Client: A phenylalanine on my target, a SufE family protein from Eggerthellaceae, sits among the loops of an antibody Fv.

The target is: MNPACEAQDALVADFEELDDPFFRYEYLLGLAAELPVMSEKDKKRAAKVEGCQSSVWMIVERNDDGTLSFAFESDTLIVRGVLRVMQIVFSERTPADILNCPFNLPARAGLDDLFEAQRRNGMRAIASAIFTQAERAR

The starting binder is: VH: QVQLQESGPGLVKPSQTLSLTCSFSGFSLSTSGIAFGWIRQPSGKGLEWLAYIFYDDFKQYNPSLKSRLTISKDTSKNQVSLKITSVTAADTAVYFCARFTRRGPDYWGQGTLVTVSS VL: DIQMTQSTSSLSASVGDRVTITCRASQRIKNYVAWYQQKPGKAVKLLIYYASNLESGVPSRFSGSGSGTDYTLTISSLQQEDFATYFCQQTKTFPWTFGQGTKLEIK

Here is the predicted structure of the unmutated complex.
Amino acid sequence: MNPACEAQDALVADFEELDDPFFRYEYLLGLAAELPVMSEKDKKRAAKVEGCQSSVWMIVERNDDGTLSFAFESDTLIVRGVLRVMQIVFSERTPADILNCPFNLPARAGLDDLFEAQRRNGMRAIASAIFTQAERAR
Amino acid sequence: QVQLQESGPGLVKPSQTLSLTCSFSGFSLSTSGIAFGWIRQPSGKGLEWLAYIFYDDFKQYNPSLKSRLTISKDTSKNQVSLKITSVTAADTAVYFCARFTRRGPDYWGQGTLVTVSS
Amino acid sequence: DIQMTQSTSSLSASVGDRVTITCRASQRIKNYVAWYQQKPGKAVKLLIYYASNLESGVPSRFSGSGSGTDYTLTISSLQQEDFATYFCQQTKTFPWTFGQGTKLEIK
Repeated sequence: MNPACEAQDALVADFEELDDPFFRYEYLLGLAAELPVMSEKDKKRAAKVEGCQSSVWMIVERNDDGTLSFAFESDTLIVRGVLRVMQIVFSERTPADILNCPFNLPARAGLDDLFEAQRRNGMRAIASAIFTQAERAR
Repeated sequence: QVQLQESGPGLVKPSQTLSLTCSFSGFSLSTSGIAFGWIRQPSGKGLEWLAYIFYDDFKQYNPSLKSRLTISKDTSKNQVSLKITSVTAADTAVYFCARFTRRGPDYWGQGTLVTVSS
Repeated sequence: DIQMTQSTSSLSASVGDRVTITCRASQRIKNYVAWYQQKPGKAVKLLIYYASNLESGVPSRFSGSGSGTDYTLTISSLQQEDFATYFCQQTKTFPWTFGQGTKLEIK
């Protein structure tokens, strides 16, 4: 039982219930509001994710129980929604659980149909950055 | 006070491009979670949703008309525009602009009649 | 596409009457239904959203109900200003679709 995959499956179910692009996009905007705002001081110590047309900041920290915590920020509101999705799936997971859970929500939830190719590439770059950090933390 | 006002050509000849503009006041095109767009009412028919556009240019079109529709916005003028190419008599309608939320289109303009005729 | 059907195109009534307008969806839409009032030369007004929620500023004589495929708009005591055309709309499934409308006329 992989808690990252369980969280991803639950989010996919939420998007599948919203059988309309307007509601799916609006749901992402609602998730953007849940993402904590990163301070300017934290942005200075954060890694910038390469390969995104928007600015994306990431901080990764290891918890005492061996799980990883992810904090994210972006200058683009819809991207903050995507980052919140990834935070729900991957934050507070062990490196093994992260690495054993492919990020396939965009295809399963119809998000690939909402976004242009450049935005889709950015989502893949963010996921790749998360997996790189999980690999390093093994 | 929220107001939406359509502007259109009144009469368009078949095969030409129909262009419509909606001017907004009392709210911002930059508001997240809200889209702006177009609904039409052909004579003797019900309402037909055409398109909407979000603050960041995320947009959707009615699939039956998608190949002929273009929606755009000009944030500096607080305007949203629609173009329909290759018009026929079937495009004769009253055209409404509207604000779209998760509740549906909650603010509408008064509508502008466009007639497609030779 | 989900077809929204308003089986009655025109309805005559008097001030004070209780009026019910119905709308049927071609498949289940889970209360993703809105109701609108249209008067000639006037902006269309949203009355009801999510089947039963009254939009701010709409008089309490308006109410919505229904589930599954069958939805209704009720005006409990018709007023002179309520003579208009009423449309239902589904927002469950892309693309959004409307009923053909029900014109409410003075008797």

What surrounds that ring?

Consultant: That is target F22, bordered by A35, Y52, F54 and F100 of the binder's heavy chain (HC) and W96 of its light chain (LC). Numbering runs sequentially along each chain. All structures and binding effects here are computed, not measured.

Client: The first step combines HC S32->K, G33->Y and F54->L. What happens?

Consultant: Predicted affinity falls sharply. HC F54 originally rests against target F22, Y25 and L29, while HC S32 and G33 only graze the site. The variant has no reliable pose, so lost ring packing or crowding by tyrosine is only a guess.

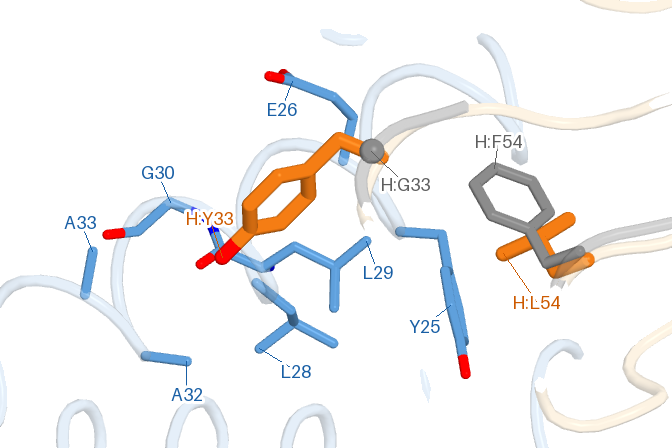
HC G33->Y and F54->L overlaid on the earlier pose near target Y25, E26 and L29, with old side chains gray, new ones orange and target residues blue. Only one of the repeated predictions is pictured each time, with dashes for its possible hydrogen bonds; the description keeps to bonds found in a majority of the models.

Client: What about HC D56->L and R102->N with LC K30->E?

Consultant: This underperforms badly in silico. Beforehand, HC D56 hydrogen-bonds to target Y25, and HC R102 and LC K30 form salt bridges with target E26 and E17, respectively. The new pose is uncertain, but removing both positive charges and adding a negative one plausibly suits this acidic surface poorly.

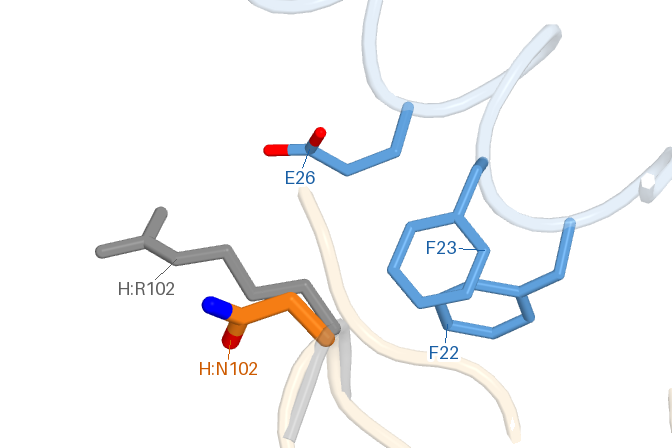
HC R102->N overlaid on the earlier pose beside target F22, F23 and E26.

Client: And LC T91->S alone?

Consultant: Predicted affinity rises, making this the running best. Both side chains lie against target F23 from CDR-L3. Serine keeps the hydroxyl and sheds a methyl group, perhaps easing the fit, though the unchanged contact does not explain the gain.

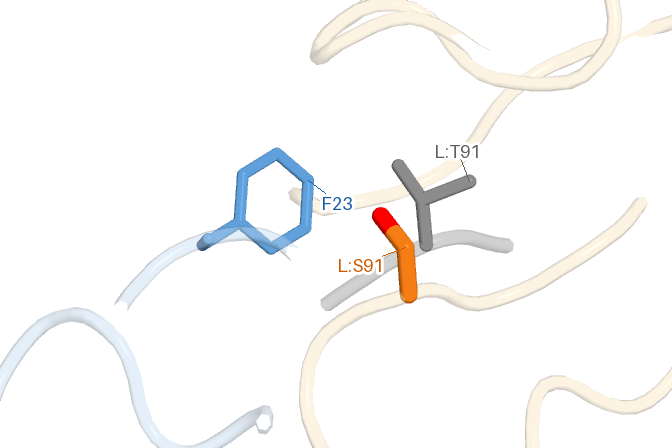
LC T91->S beside target F23.

Client: On that background, how do HC D56->E, Q60->L and F100->Y fare?

Consultant: They are computed to be strongly unfavorable. The original residues meet target Y25, P21 and F22, respectively, and the variant cannot be placed with confidence. A longer acid might misalign the hydrogen bond, or the added hydroxyl might disturb ring packing.

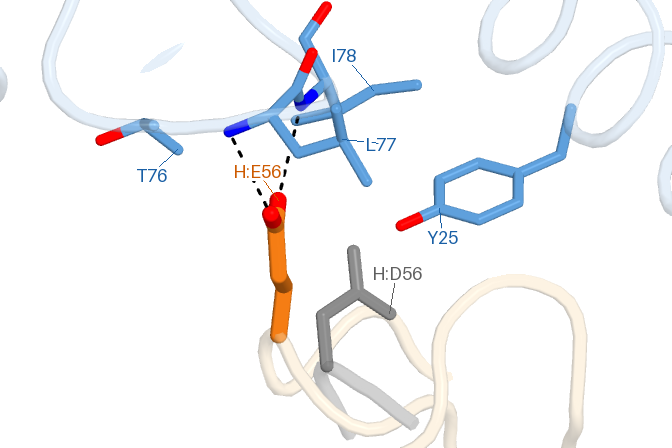
HC D56->E near target Y25, L77 and I78.

Client: What does HC Y55->F do?

Consultant: It outperforms the running best in silico and is kept. Either ring contacts target L29 and L77 from CDR-H2. Those leucines make a nonpolar patch, which probably suits a ring without a hydroxyl.

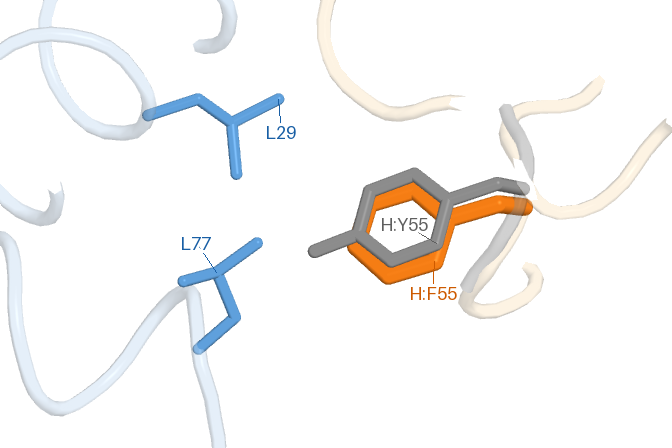
HC Y55->F beside target L29 and L77.

Client: How about HC T101->L?

Consultant: It is predicted to impair binding severely. Threonine brushes target F22, whereas leucine makes no lasting contact, and the hydrogen bond from LC T93 to target D19 disappears. The larger side chain may shift CDR-H3 and its neighbors.

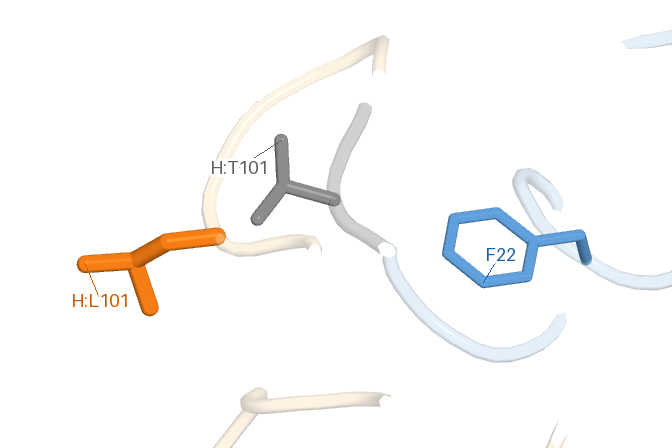
HC T101->L near target F22.

Client: Suppose HC G33->I and F55->Y come with LC S91->R?

Consultant: Predicted affinity falls. HC I33 gains packing against target L29 and LC R91 still meets target F23, but HC Y55 no longer holds the leucine patch. Undoing the earlier favorable substitution probably contributes, although this step cannot apportion the loss.

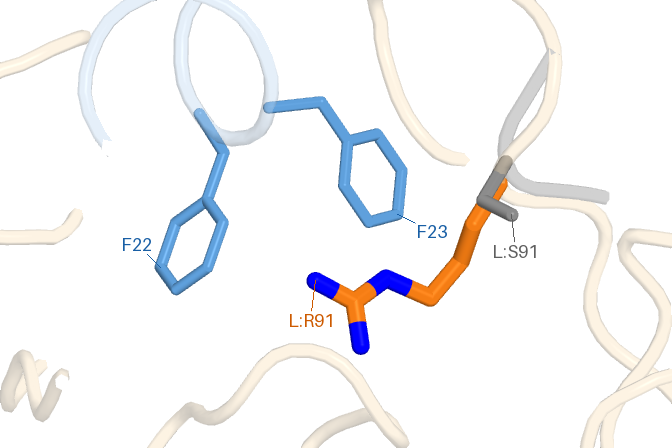
LC S91->R beside target F22 and F23.

Client: What follows from HC D56->N and F58->L with LC S91->N?

Consultant: The combination underperforms by a wide margin in silico. In the running best, HC D56 and F58 both engage target Y25, HC F58 also reaches target L114, and LC S91 touches target F23. No dependable pose emerges, so weakened support around target Y25 is only an inference.

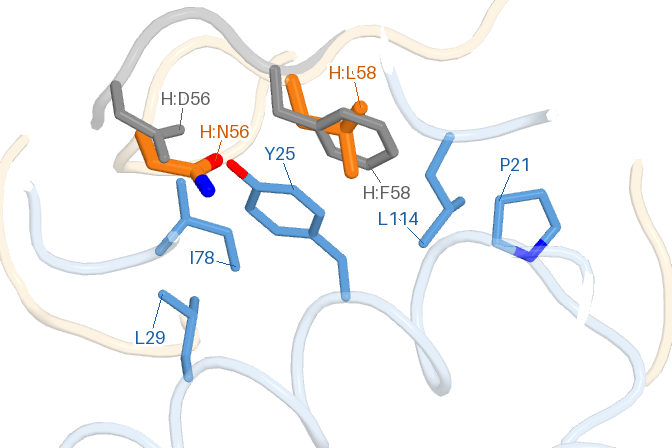
HC F58->L and D56->N overlaid on the earlier pose near target P21, Y25 and L114.

Client: And leucines throughout, with HC F55->L, D56->L and Q60->L?

Consultant: Predicted affinity falls steeply. These replace the ring on target L29 and L77, the hydrogen-bond partner of target Y25, and the glutamine against target P21. The new contacts are unresolved, but a leucine side chain cannot supply that hydrogen bond.

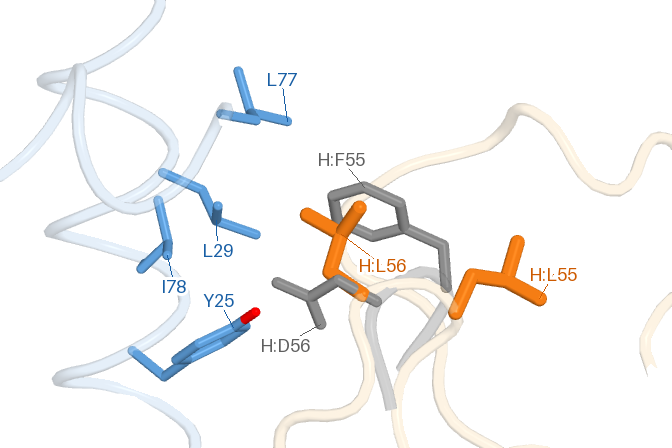
HC D56->L and F55->L near target Y25, L29 and L77.

Client: What of HC F55->A, Q60->V and R102->Y?

Consultant: That step is computed to be highly unfavorable. HC V60 still touches target P21 and HC Y102 still meets target F23, but the salt bridge to target E26 is gone and HC A55 leaves the leucine patch. Packing also lapses between HC F54 and target L29, and between HC D56 and target Y25. A new contact from HC F58 to target F115 apparently cannot compensate.

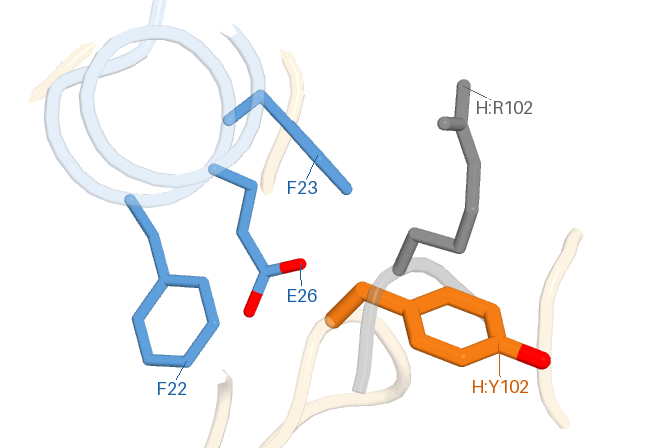
HC R102->Y beside target F22, F23 and E26.

Client: How does LC W96->Y compare?

Consultant: It is predicted to impair binding greatly. Tryptophan hydrogen-bonds to target D20 and presses against both that residue and target F22, while tyrosine only skims them. The indole seems to supply a breadth and donor geometry that the smaller ring cannot match.

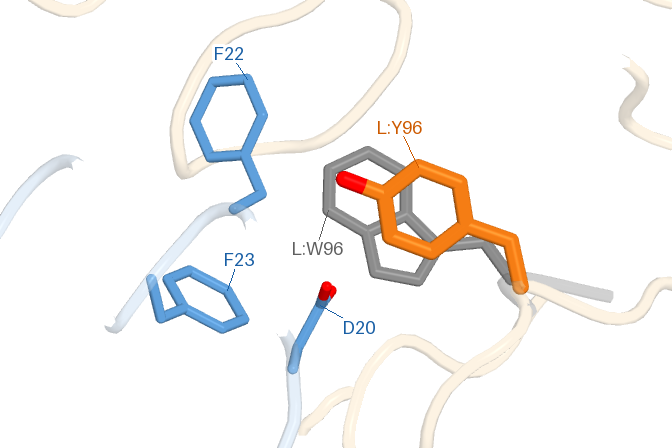
LC W96->Y near target D20, F22 and F23.

Client: And HC F54->V by itself?

Consultant: There is a large fall in predicted affinity. Phenylalanine spans target F22, Y25 and L29, but valine retains only Y25. HC F100 also loses target F22, suggesting that the ring at HC 54 helps seat the surrounding aromatic cluster.

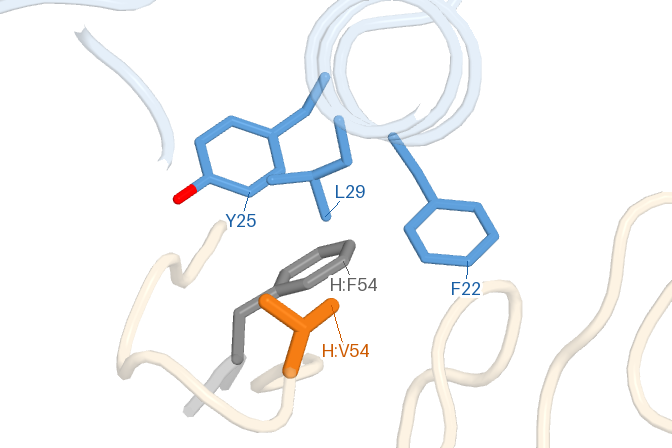
HC F54->V beside target F22, Y25 and L29.

Client: What happens with HC F58->V?

Consultant: It underperforms heavily in silico. Valine keeps target Y25 and L114 and even adds target F115. However, HC F54 and F55 both lose target L29, and HC F100 loses target F22. The shorter side chain may let the binder settle differently, at the expense of packing elsewhere.

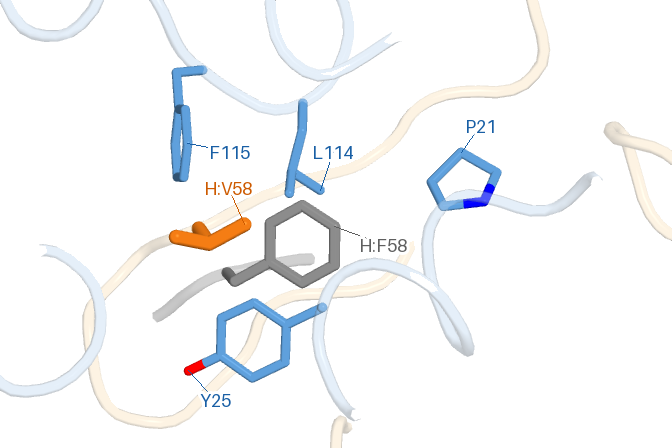
HC F58->V near target Y25, L114 and F115.

Client: How about HC I34->Y and T101->S with LC E55->Q?

Consultant: Together they are predicted to improve binding, and all are carried forward. HC S101 grazes target F22 as threonine does, and the other positions have no stable target contact before or after. The contacts leave the gain unexplained, and no single substitution can take the credit.

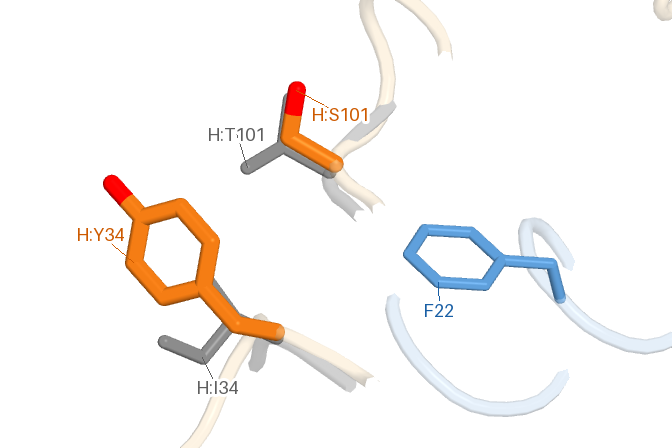
HC T101->S and I34->Y with target F22.

Client: And HC F100->Y with LC Y32->N and F94->L?

Consultant: Predicted affinity falls far below that of the running best. HC Y100 keeps target F22 and LC L94 keeps target P21, but LC N32 loses the tyrosine's contact with target F23. LC K92 gains packing and a salt bridge with target D19. Reduced aromatic packing may outweigh that gain, though the substitutions are not separated.

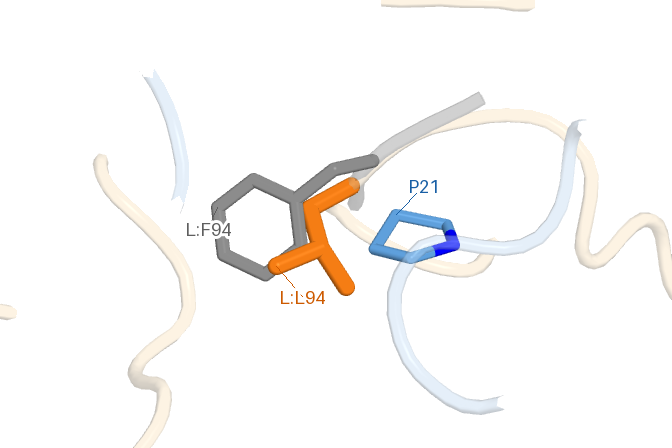
LC F94->L beside target P21, with the old binder overlaid on the new pose.

Client: Which design comes out best overall?

Consultant: The one carrying HC I34->Y, Y55->F and T101->S with LC E55->Q and T91->S. It far outperforms the start in silico, and its interface is confidently modelled.

Its sequence is: VH: QVQLQESGPGLVKPSQTLSLTCSFSGFSLSTSGYAFGWIRQPSGKGLEWLAYIFFDDFKQYNPSLKSRLTISKDTSKNQVSLKITSVTAADTAVYFCARFSRRGPDYWGQGTLVTVSS VL: DIQMTQSTSSLSASVGDRVTITCRASQRIKNYVAWYQQKPGKAVKLLIYYASNLQSGVPSRFSGSGSGTDYTLTISSLQQEDFATYFCQQSKTFPWTFGQGTKLEIK

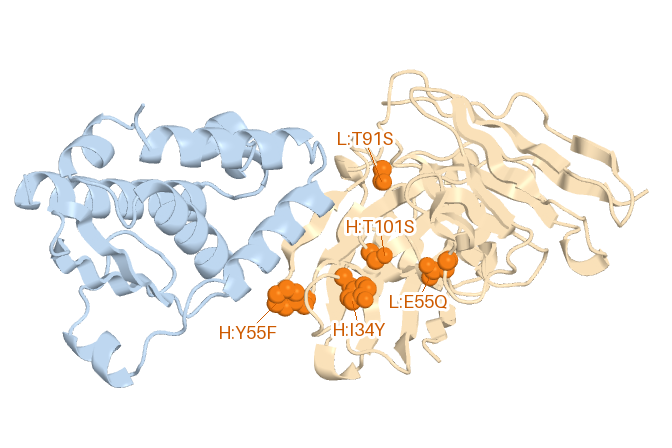
The final complex, with the target pale blue, the binder pale orange and side chains that differ from the start as orange spheres.

Client: So what does this target want from a binder?

Consultant: The predictions favor large aromatics around target F22 and Y25. Single substitutions make the clearest case for HC F54, HC F58 and LC W96, which also hydrogen-bonds to target D20. They also favor phenylalanine over tyrosine at HC 55, against target L29 and L77, and serine over threonine at LC 91, beside target F23.

With less certainty, since the evidence comes from combined substitutions, they favor keeping HC F100 on target F22, LC Y32 on target F23, HC D56 as the partner of target Y25, and positive charges at HC 102 and LC 30 facing target E26 and E17. They argue against shrinking the central rings, placing leucine at HC 101, or trading polar partners for hydrophobic ones.